# Nanobody design against the ATP synthase epsilon chain

The target is the cyanelle ATP synthase epsilon chain from Glaucocystophyceae.

Target sequence: MSLDVRVIAPNKVIWAKNAEEVILPSQSGMLGILTSHAPLYTALNTGVMKIRNETGWTSIVVMGGFVEVEKNEVLVLVNAGEYVDEIDLSAAKKDVEKALETFNSAEAPKEKEEAAEFLKYAQARLKAVVDK

Starting nanobody, numbered sequentially: QVQLVESGGGLVQAGGSLRLSCAASGSISNIDHRGWYRQAPGKQRELVAAILRRGHIYYADSVKGRFTLSRDNAKNTVYLQMNSLKPEDTAVYYCNVLKGEFYWGQGTQVTVSS

The two are predicted to dock like this:
């Protein structure tokens, strides 16, 4: 018995394969999903999610989102997402610098909040690449 | 194949309302989700609202409480009721079906003047 897992960003399907375990960055900490998990609908923080299948673990950095779990189906909707293995270290460092500049220059409350979320995403991307 | 036709976009003053419609034709059984995305100039396309496979409805934080997604299964149509519109809601709105792959409508322009 396995999980039917889909990870979806606005313009692409990032993952659509069966898995044995999914680990998600929930608001209260890491959330682990195995087969026969009770129904669950919850928001996700920006951070790294992990998916385990027969070939091992795959890490995906995600920017905010939502997860729906029911009947061994896991649907993860994210605002952005990337495989950690595909992230270039030099680009990740530059992206943090740009995101910080944008955050520091934002004045309107909504723009500041949006810039803060992008900064979190950039920082998570860099940390994920450094830690691999 | 899935074909999608949007309607209902236009120009509206801030605080106003619009209702978008998206009629689908073709095979739409066994879908992952359907709903609405939007793209403002110079920004990435973002998810606005979607009805998930199990019937739950997701809303982006920026539209919660203002937008309502609904459907009419007999007409194979989803609707996006947009209330209390703001200039930052200005974008091209695309309806979408995810069935193994993304299917998009042509988009409908929504412009909110201040």
């Amino acid at each position: 018995m396995s999980l039917d897992v889909r990870v979806i960003a606005p313009n692409k399907v990032i993952w659509a394969k069966n898995a044995e375990e999914v680990i998600l960055p929930s608001q209260s900490g890491m959330l682990g999903i195995l087969t026969s998990h009770a129904p669950l609908y919850t928001a996700l923080n920006t951070g790294v999610m992990k998916i385990r299948n027969e070939t091992g673990w795959t890490s995906i950095v995600v920017m905010g989102g939502f997860v729906e779990v029911e009947k061994n189906e896991v649907l993860v909707l994210v605002n952005a997402g990337e495989y950690v293995d595909e992230i270039d270290l030099s680009a990740a460092k530059k992206d943090v610098e740009k995101a910080l500049e944008t955050f520091n220059s934002a004045e309107a409350p909504k723009e500041k909040e949006e810039a803060a979320e992008f900064l979190k995403y950039a920082q998570a991307r860099l940390k994920a690449v450094v830690d691999k | 194949q899935v074909q999608l036709v949007e309607s209902g976009g236009g120009l509206v003053q801030a605080g106003g309302s619009l209702r978008l419609s998206c009629a689908a034709s073709g095979s739409i059984s066994n879908i992952d989700h359907r709903g609405w995305y939007r793209q403002a100039p110079g920004k990435q396309r973002e998810l606005v609202a979607a009805i998930l496979r199990r019937g739950h409805i997701y809303y982006a934080d920026s539209v919660k409480g203002r937008f309502t997604l609904s459907r009419d299964n007999a007409k194979n149509t989803v609707y996006l009721q947009m209330n209390s519109l703001k200039p930052e809601d200005t974008a091209v709105y695309y309806c979408n079906v995810l069935k193994g792959e993304f299917y998009w409508g042509q988009g409908t322009q929504v412009t909110v003047s201040s």

All structures and binding effects here are computed, not measured.

## The binder's CDR2 and CDR3 loops

The first mutant carries Tyr58→Gly in CDR2. The starting design has no reliable pose, so Tyr58's contacts are unknown. Keep or toss, binding-wise?

Prediction: keep; binding improves greatly, making this the best design so far. The backbone of Gly58 hydrogen-bonds to target Tyr41. Removing the side chain probably lets the loop settle against the target.

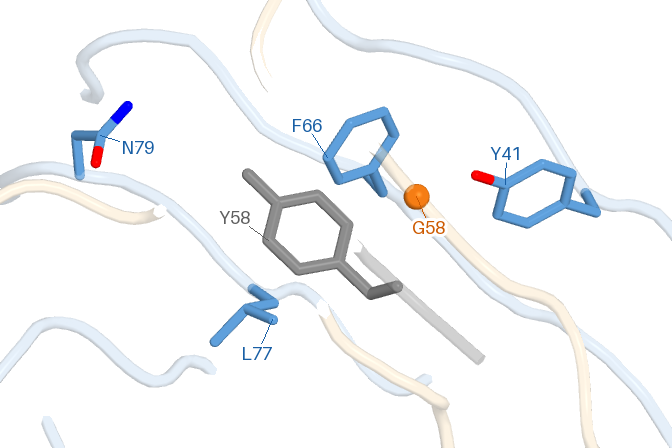
Tyr58→Gly near target Tyr41, Phe66, Leu77 and Asn79, with old side chains in gray, new in orange and target residues in blue. The close-ups each come from a single predicted structure, whose polar contacts are dashed; the text follows the consensus of the predictions, so the two can differ.

Arg54 in CDR2 contacts target Glu68 and Glu70 and forms a salt bridge with Glu73, but lies near the like-charged Lys71. Leu98 in CDR3 rests on target Ile8. Do Arg54→Ala and Leu98→Phe strengthen the binder's hold?

Prediction: yes, binding strengthens, and both swaps carry forward. Ala54 retains the Glu68 and Glu70 contacts, shedding both the salt bridge and the repulsion. Phe98 reaches target Val13 as well as Ile8. Charge relief or broader hydrophobic coverage could explain the gain.

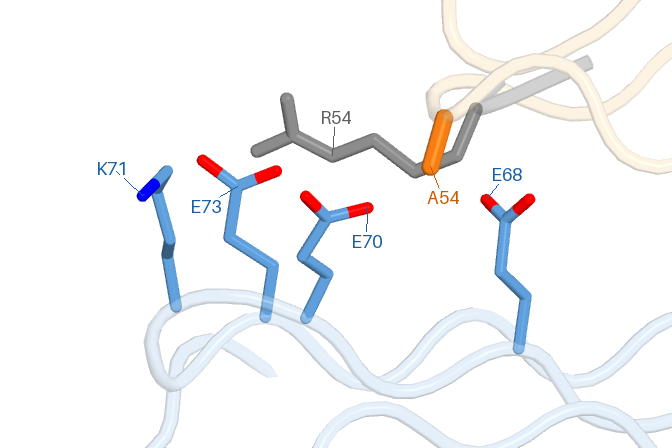
Arg54→Ala beside target Glu68, Glu70, Lys71 and Glu73.

Leu52 in CDR2 nestles among target Tyr41, Glu68, Leu75 and Leu77, while Gly58 now just grazes Tyr41 and Phe66. True or false: Leu52→Gly with Gly58→Ser changes binding very little.

Prediction: false; binding deteriorates sharply, and no reliable pose remains. Deleting the leucine probably leaves a central cavity, though the serine may share the blame.

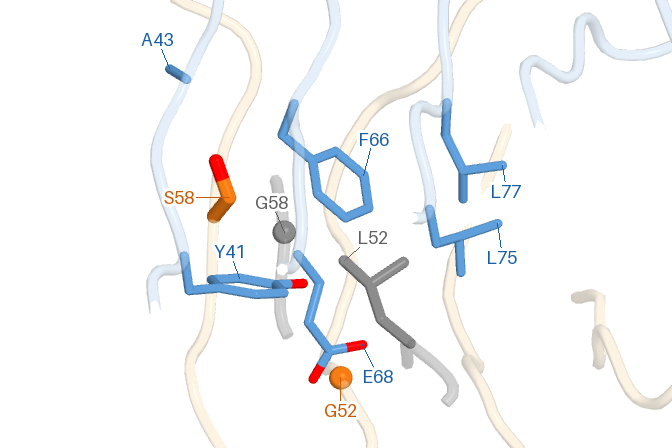
Leu52→Gly and Gly58→Ser with target Tyr41, Phe66, Glu68, Leu75 and Leu77.

Gly55 in CDR2 skims target Glu68, and Phe98 covers target Ile8 and Val13. Keep or toss Gly55→Pro with Phe98→Ile?

Prediction: toss; binding is much worse. Pro55 makes no lasting contact, Ile98 reaches only Ile8, and binder Asp32, His33 and Ala54 each lose a contact. Proline may distort the turn, while isoleucine seems too short to span the patch.

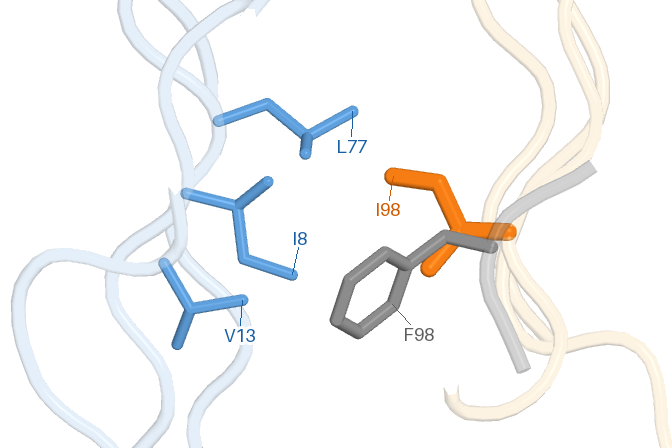
Phe98→Ile beside target Ile8, Val13 and Leu77.

## Around the target's Pro10 loop

Phe102 in CDR3 lies against target Ile8, Asn11 and Lys12. Ile57 in CDR2 only brushes target Tyr41. Do Ile57→Asp and Phe102→Trp tighten binding?

Prediction: no, binding gets weaker. Trp102 lies along target Ile8 through Asn11 and hydrogen-bonds to the Ala9 backbone, while Asp57 still only brushes Tyr41. These contacts do not explain the loss.

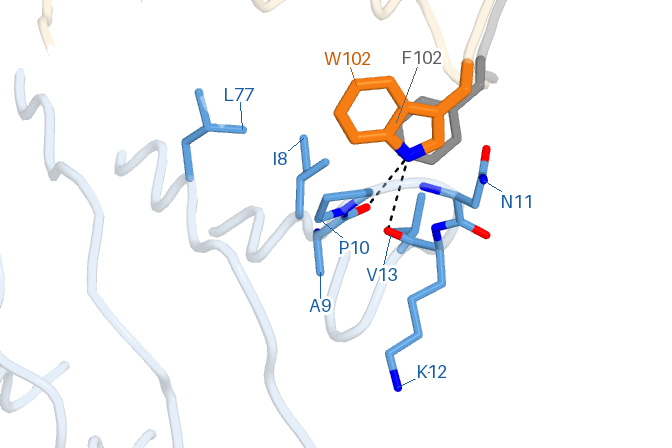
Phe102→Trp along target Ile8 through Val13.

His56 in CDR2 sits against target Tyr41 and Glu68, hydrogen-bonding to Glu68 through both backbone and side chain. Phe102 still touches target Ile8, Asn11 and Lys12. True or false: His56→Met with Phe102→Leu makes little difference.

Prediction: false; binding falls steeply. Met56 retains the packing and backbone bond but loses the side-chain bond. Leu102 trades target Asn11 for Val13, and binder Trp104 also lets go of Asn11. The lost hydrogen bonds are a plausible cause, though neither swap is tested alone.

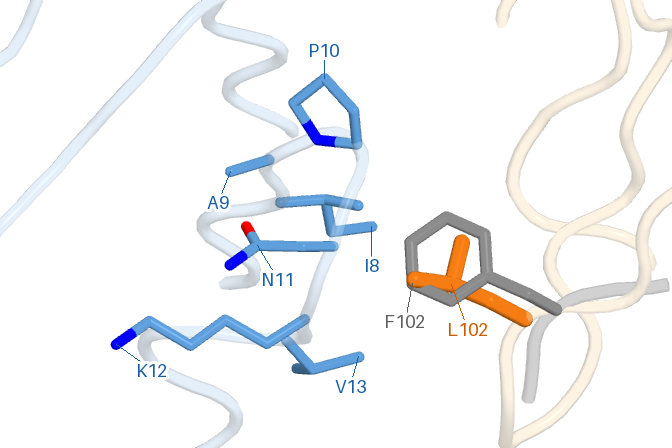
Phe102→Leu along target Ile8 through Val13.

## Around the target's Glu68 and Tyr41

Arg53 in CDR2 makes a backbone hydrogen bond to target Glu68 and a salt bridge with Glu73. Gly55 has only a glancing contact with Glu68. Keep or toss Arg53→His with Gly55→Met?

Prediction: toss; binding worsens. His53 preserves the backbone bond but not the salt bridge, and Met55 adds no real contact. Shorter and mostly uncharged, histidine probably suits this acidic spot less well.

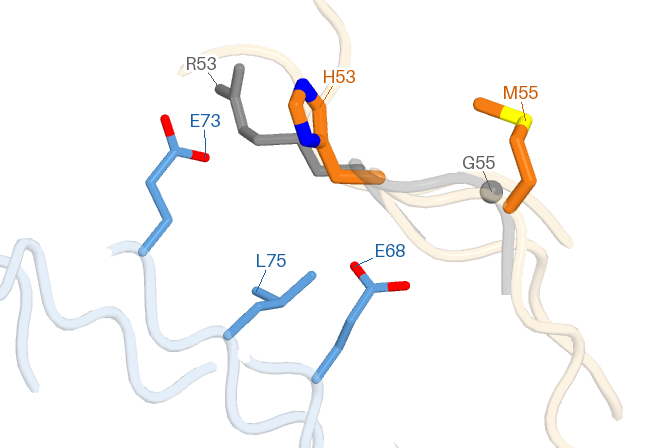
Arg53→His and Gly55→Met near target Glu68, Glu73 and Leu75.

Gly58 lightly touches target Tyr41 and Phe66, and Phe98 spans target Ile8 and Val13. Do Gly58→Glu and Phe98→Ser give a firmer grip?

Prediction: no, binding gets far weaker. Glu58 hydrogen-bonds to Tyr41 and leans on Phe66, but Ser98 scarcely reaches Ile8. Binder Leu47 and His56 lose their backbone bonds to target Asn79 and Glu68, respectively. Both crowding at 58 and lost hydrophobic cover at 98 may contribute.

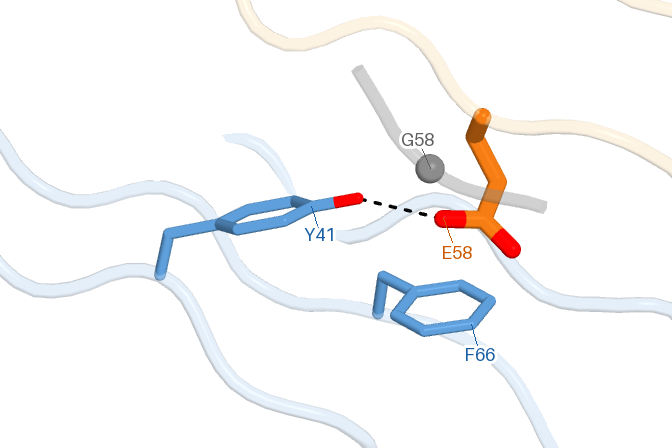
Gly58→Glu beside target Tyr41 and Phe66.

His56 packs against target Tyr41 and Glu68 and makes two hydrogen bonds to Glu68. True or false: His56→Tyr alone leaves binding much the same.

Prediction: false; binding deteriorates. Tyr56 touches the same two residues but makes neither bond. This suggests that the position needs a well-placed hydrogen-bond donor more than a larger ring.

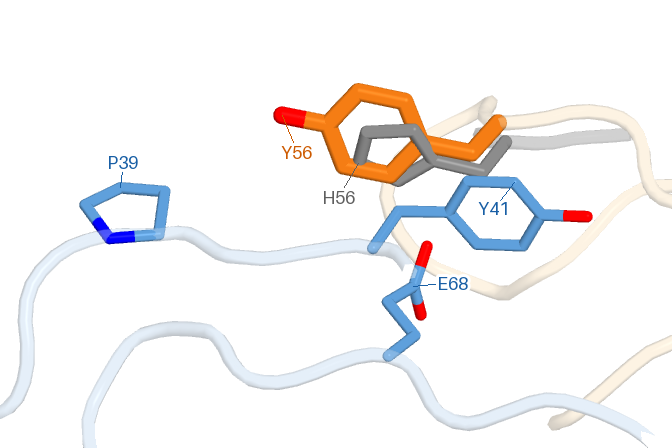
His56→Tyr beside target Pro39, Tyr41 and Glu68.

## CDR1 and position 58 on the target's strands

His33 in CDR1 rests on target Ile8 and Leu77. Keep or toss His33→Ile?

Prediction: either; binding is essentially unaffected, and the best design so far retains His33. Ile33 adds a contact with target Leu75 just as binder Asp32 loses its own, so the changes may cancel.

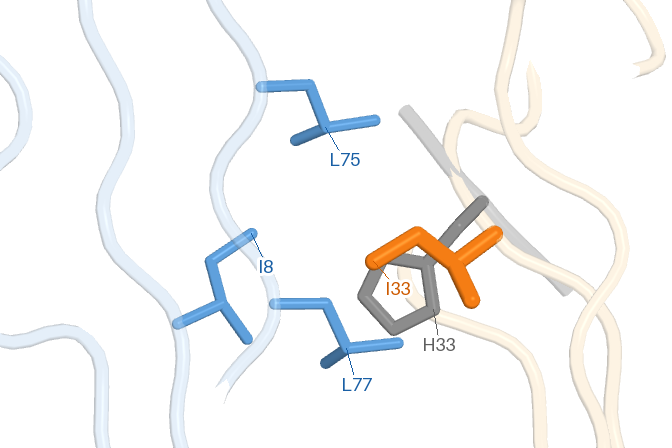
His33→Ile against target Ile8, Leu75 and Leu77.

Gly58 makes only faint contact with target Tyr41 and Phe66. Does Gly58→Thr strengthen the binder's hold?

Prediction: no, binding weakens greatly. Thr58 hydrogen-bonds to Tyr41 and meets Phe66, yet binder Leu47 loses both Phe66 and its backbone bond to target Asn79. Binder Trp104 also loses its bond to target Asn11. Even a small side chain here seems to shift the binder, costing more than it gains locally.

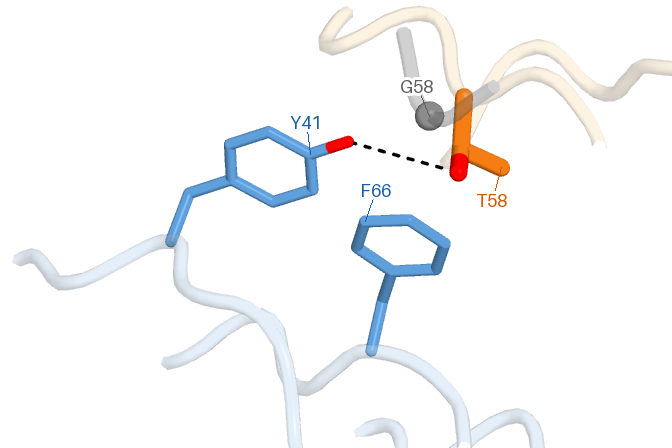
Gly58→Thr beside target Tyr41 and Phe66.

Asp32 in CDR1 forms a salt bridge with target Arg6 and touches Leu75, while His33 lies on target Ile8 and Leu77. True or false: Asp32→Leu with His33→Phe hardly alters binding.

Prediction: false; binding improves, and this mutant becomes the best design so far. Leu32 packs against Arg6, and Phe33 covers Ile8, Leu75 and Leu77. Nonpolar packing apparently outweighs the lost salt bridge. Ile33 reached the same three residues without benefit, so the gain may come from the larger ring, from Leu32 or from both.

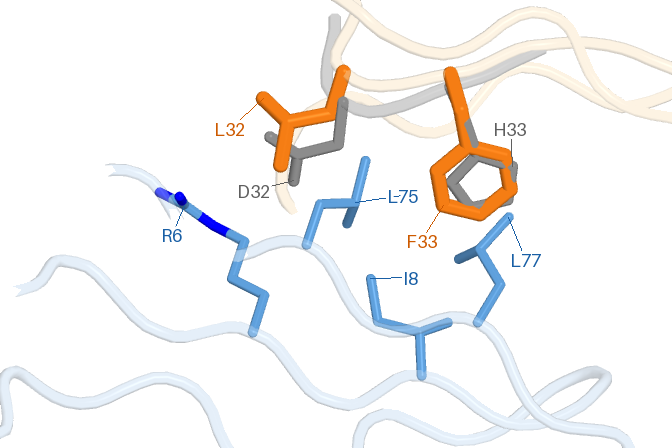
Asp32→Leu and His33→Phe against target Arg6, Ile8, Leu75 and Leu77.

Leu32 now leans on target Arg6, and Gly58 still skims target Tyr41 and Phe66. Keep or toss Leu32→Ser with Gly58→Tyr?

Prediction: toss; binding is far worse. Ser32 hydrogen-bonds to Arg6 and Tyr58 meets Phe66, but binder Leu47 and Arg53 lose backbone bonds, and Leu52 slips off target Leu77. This resembles the disruption seen with Thr58, so tyrosine is the likelier cause, though serine may contribute.

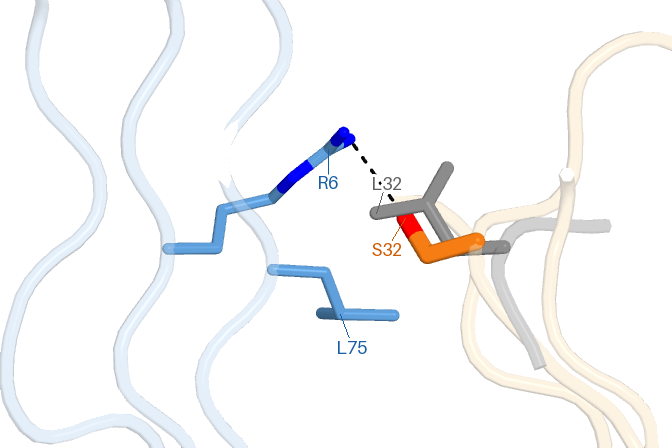
Leu32→Ser near target Arg6 and Leu75.

## The target's glutamates and its Ile8 region

His56 touches target Tyr41 and bonds twice to Glu68. Phe102 at this point rests on target Ile8, Pro10 and Asn11. Do His56→Asn and Phe102→His strengthen binding?

Prediction: yes, binding strengthens, and both swaps join the best design so far. The compact Asn56 preserves the Tyr41 contact and both Glu68 bonds. His102 stays on Ile8 and Pro10 and hydrogen-bonds to the backbone of target Ala9 and Pro10, while binder Trp104 moves from Asn11 to Pro10. A small polar ring may suit that loop's backbone, but the credit cannot be divided.

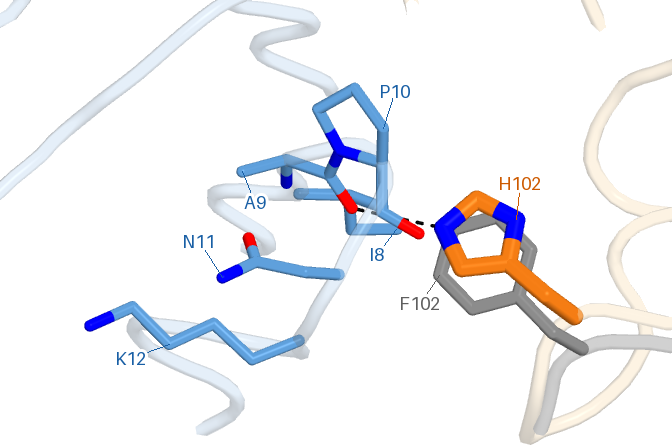
Phe102→His along target Ile8 through Lys12.

Asn56 contacts target Tyr41 and holds Glu68 with two hydrogen bonds. Phe98 covers target Ile8 and Val13. True or false: Asn56→Phe with Phe98→Leu changes binding very little.

Prediction: false; binding deteriorates greatly. Phe56 packs on Tyr41 and Glu68 without either bond, as tyrosine did, and Leu98 misses Val13. Binder Leu52, Ala54 and Ile57 also lose contacts, suggesting that CDR2 loosens as a whole.

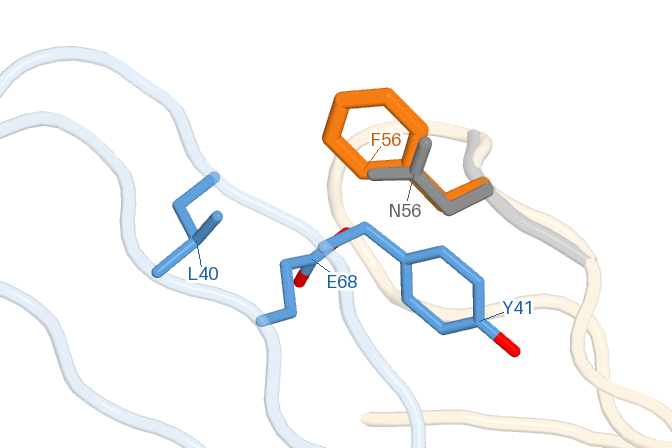
Asn56→Phe beside target Leu40, Tyr41 and Glu68.

Arg53 pairs with target Glu73 and bonds through its backbone to Glu68, while Phe98 sits over target Ile8 and Val13. Keep or toss Arg53→Phe with Phe98→Val?

Prediction: toss; binding worsens. Phe53 retains the backbone bond and spreads across target Glu68, Glu70, Glu73 and Leu75, but the salt bridge is gone. Val98 reaches only Ile8. The added packing apparently cannot make up for these losses.

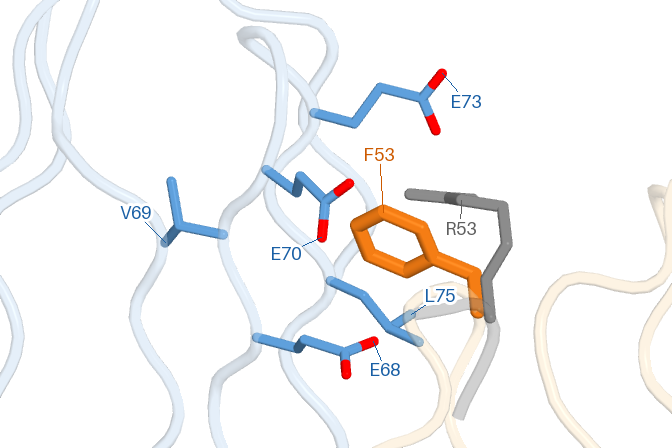
Arg53→Phe near target Glu68, Glu70, Glu73 and Leu75.

## What this target wants from a binder

The best design overall carries Asp32→Leu, His33→Phe, Arg54→Ala, His56→Asn, Tyr58→Gly, Leu98→Phe and Phe102→His. It has a confidently modelled interface and is predicted to bind far better than the starting nanobody.

Final sequence: QVQLVESGGGLVQAGGSLRLSCAASGSISNILFRGWYRQAPGKQRELVAAILRAGNIGYADSVKGRFTLSRDNAKNTVYLQMNSLKPEDTAVYYCNVFKGEHYWGQGTQVTVSS

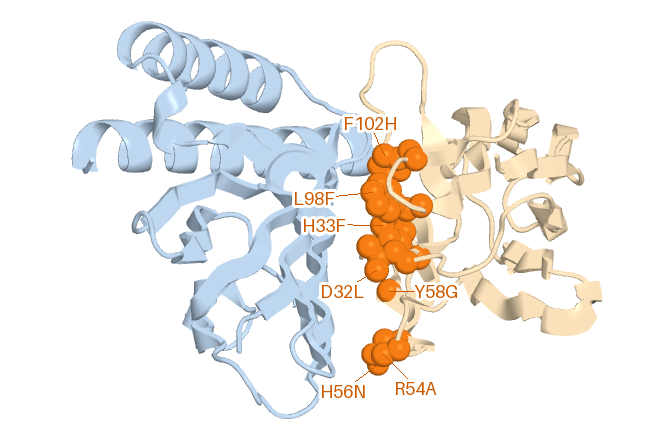
The whole final complex, with the target in pale blue, the binder in pale orange and side chains that differ from the start as orange spheres.

The predictions favor nonpolar cover for the target's strands. Binder Leu52 and Phe33 lie over target Leu75 and Leu77, Leu32 rests on Arg6 and Leu75, and Phe98 bridges Ile8 and Val13. Every smaller replacement at 98 misses Val13, although each comes with another swap.

Around that patch, they favor well-placed polar groups: a compact donor such as Asn56 for target Glu68, the positive Arg53 for Glu73, and His102 for the backbone of Ala9 and Pro10. Alanine suffices at 54, where the backbone bonds to Glu68.

The binder's framework contributes too, though no swap tests it. Leu47 engages target Phe66 and Asn79, Tyr37 and Trp104 rest on target Pro10, Lys43 pairs with target Glu114, and Glu88 touches target Lys110.

The predictions argue most clearly against a side chain at 58 and against bulky residues at 56 that give up hydrogen bonds to Glu68. More tentatively, they discourage replacing Gly55, shrinking Leu52 or Phe98, or removing the charge at 53.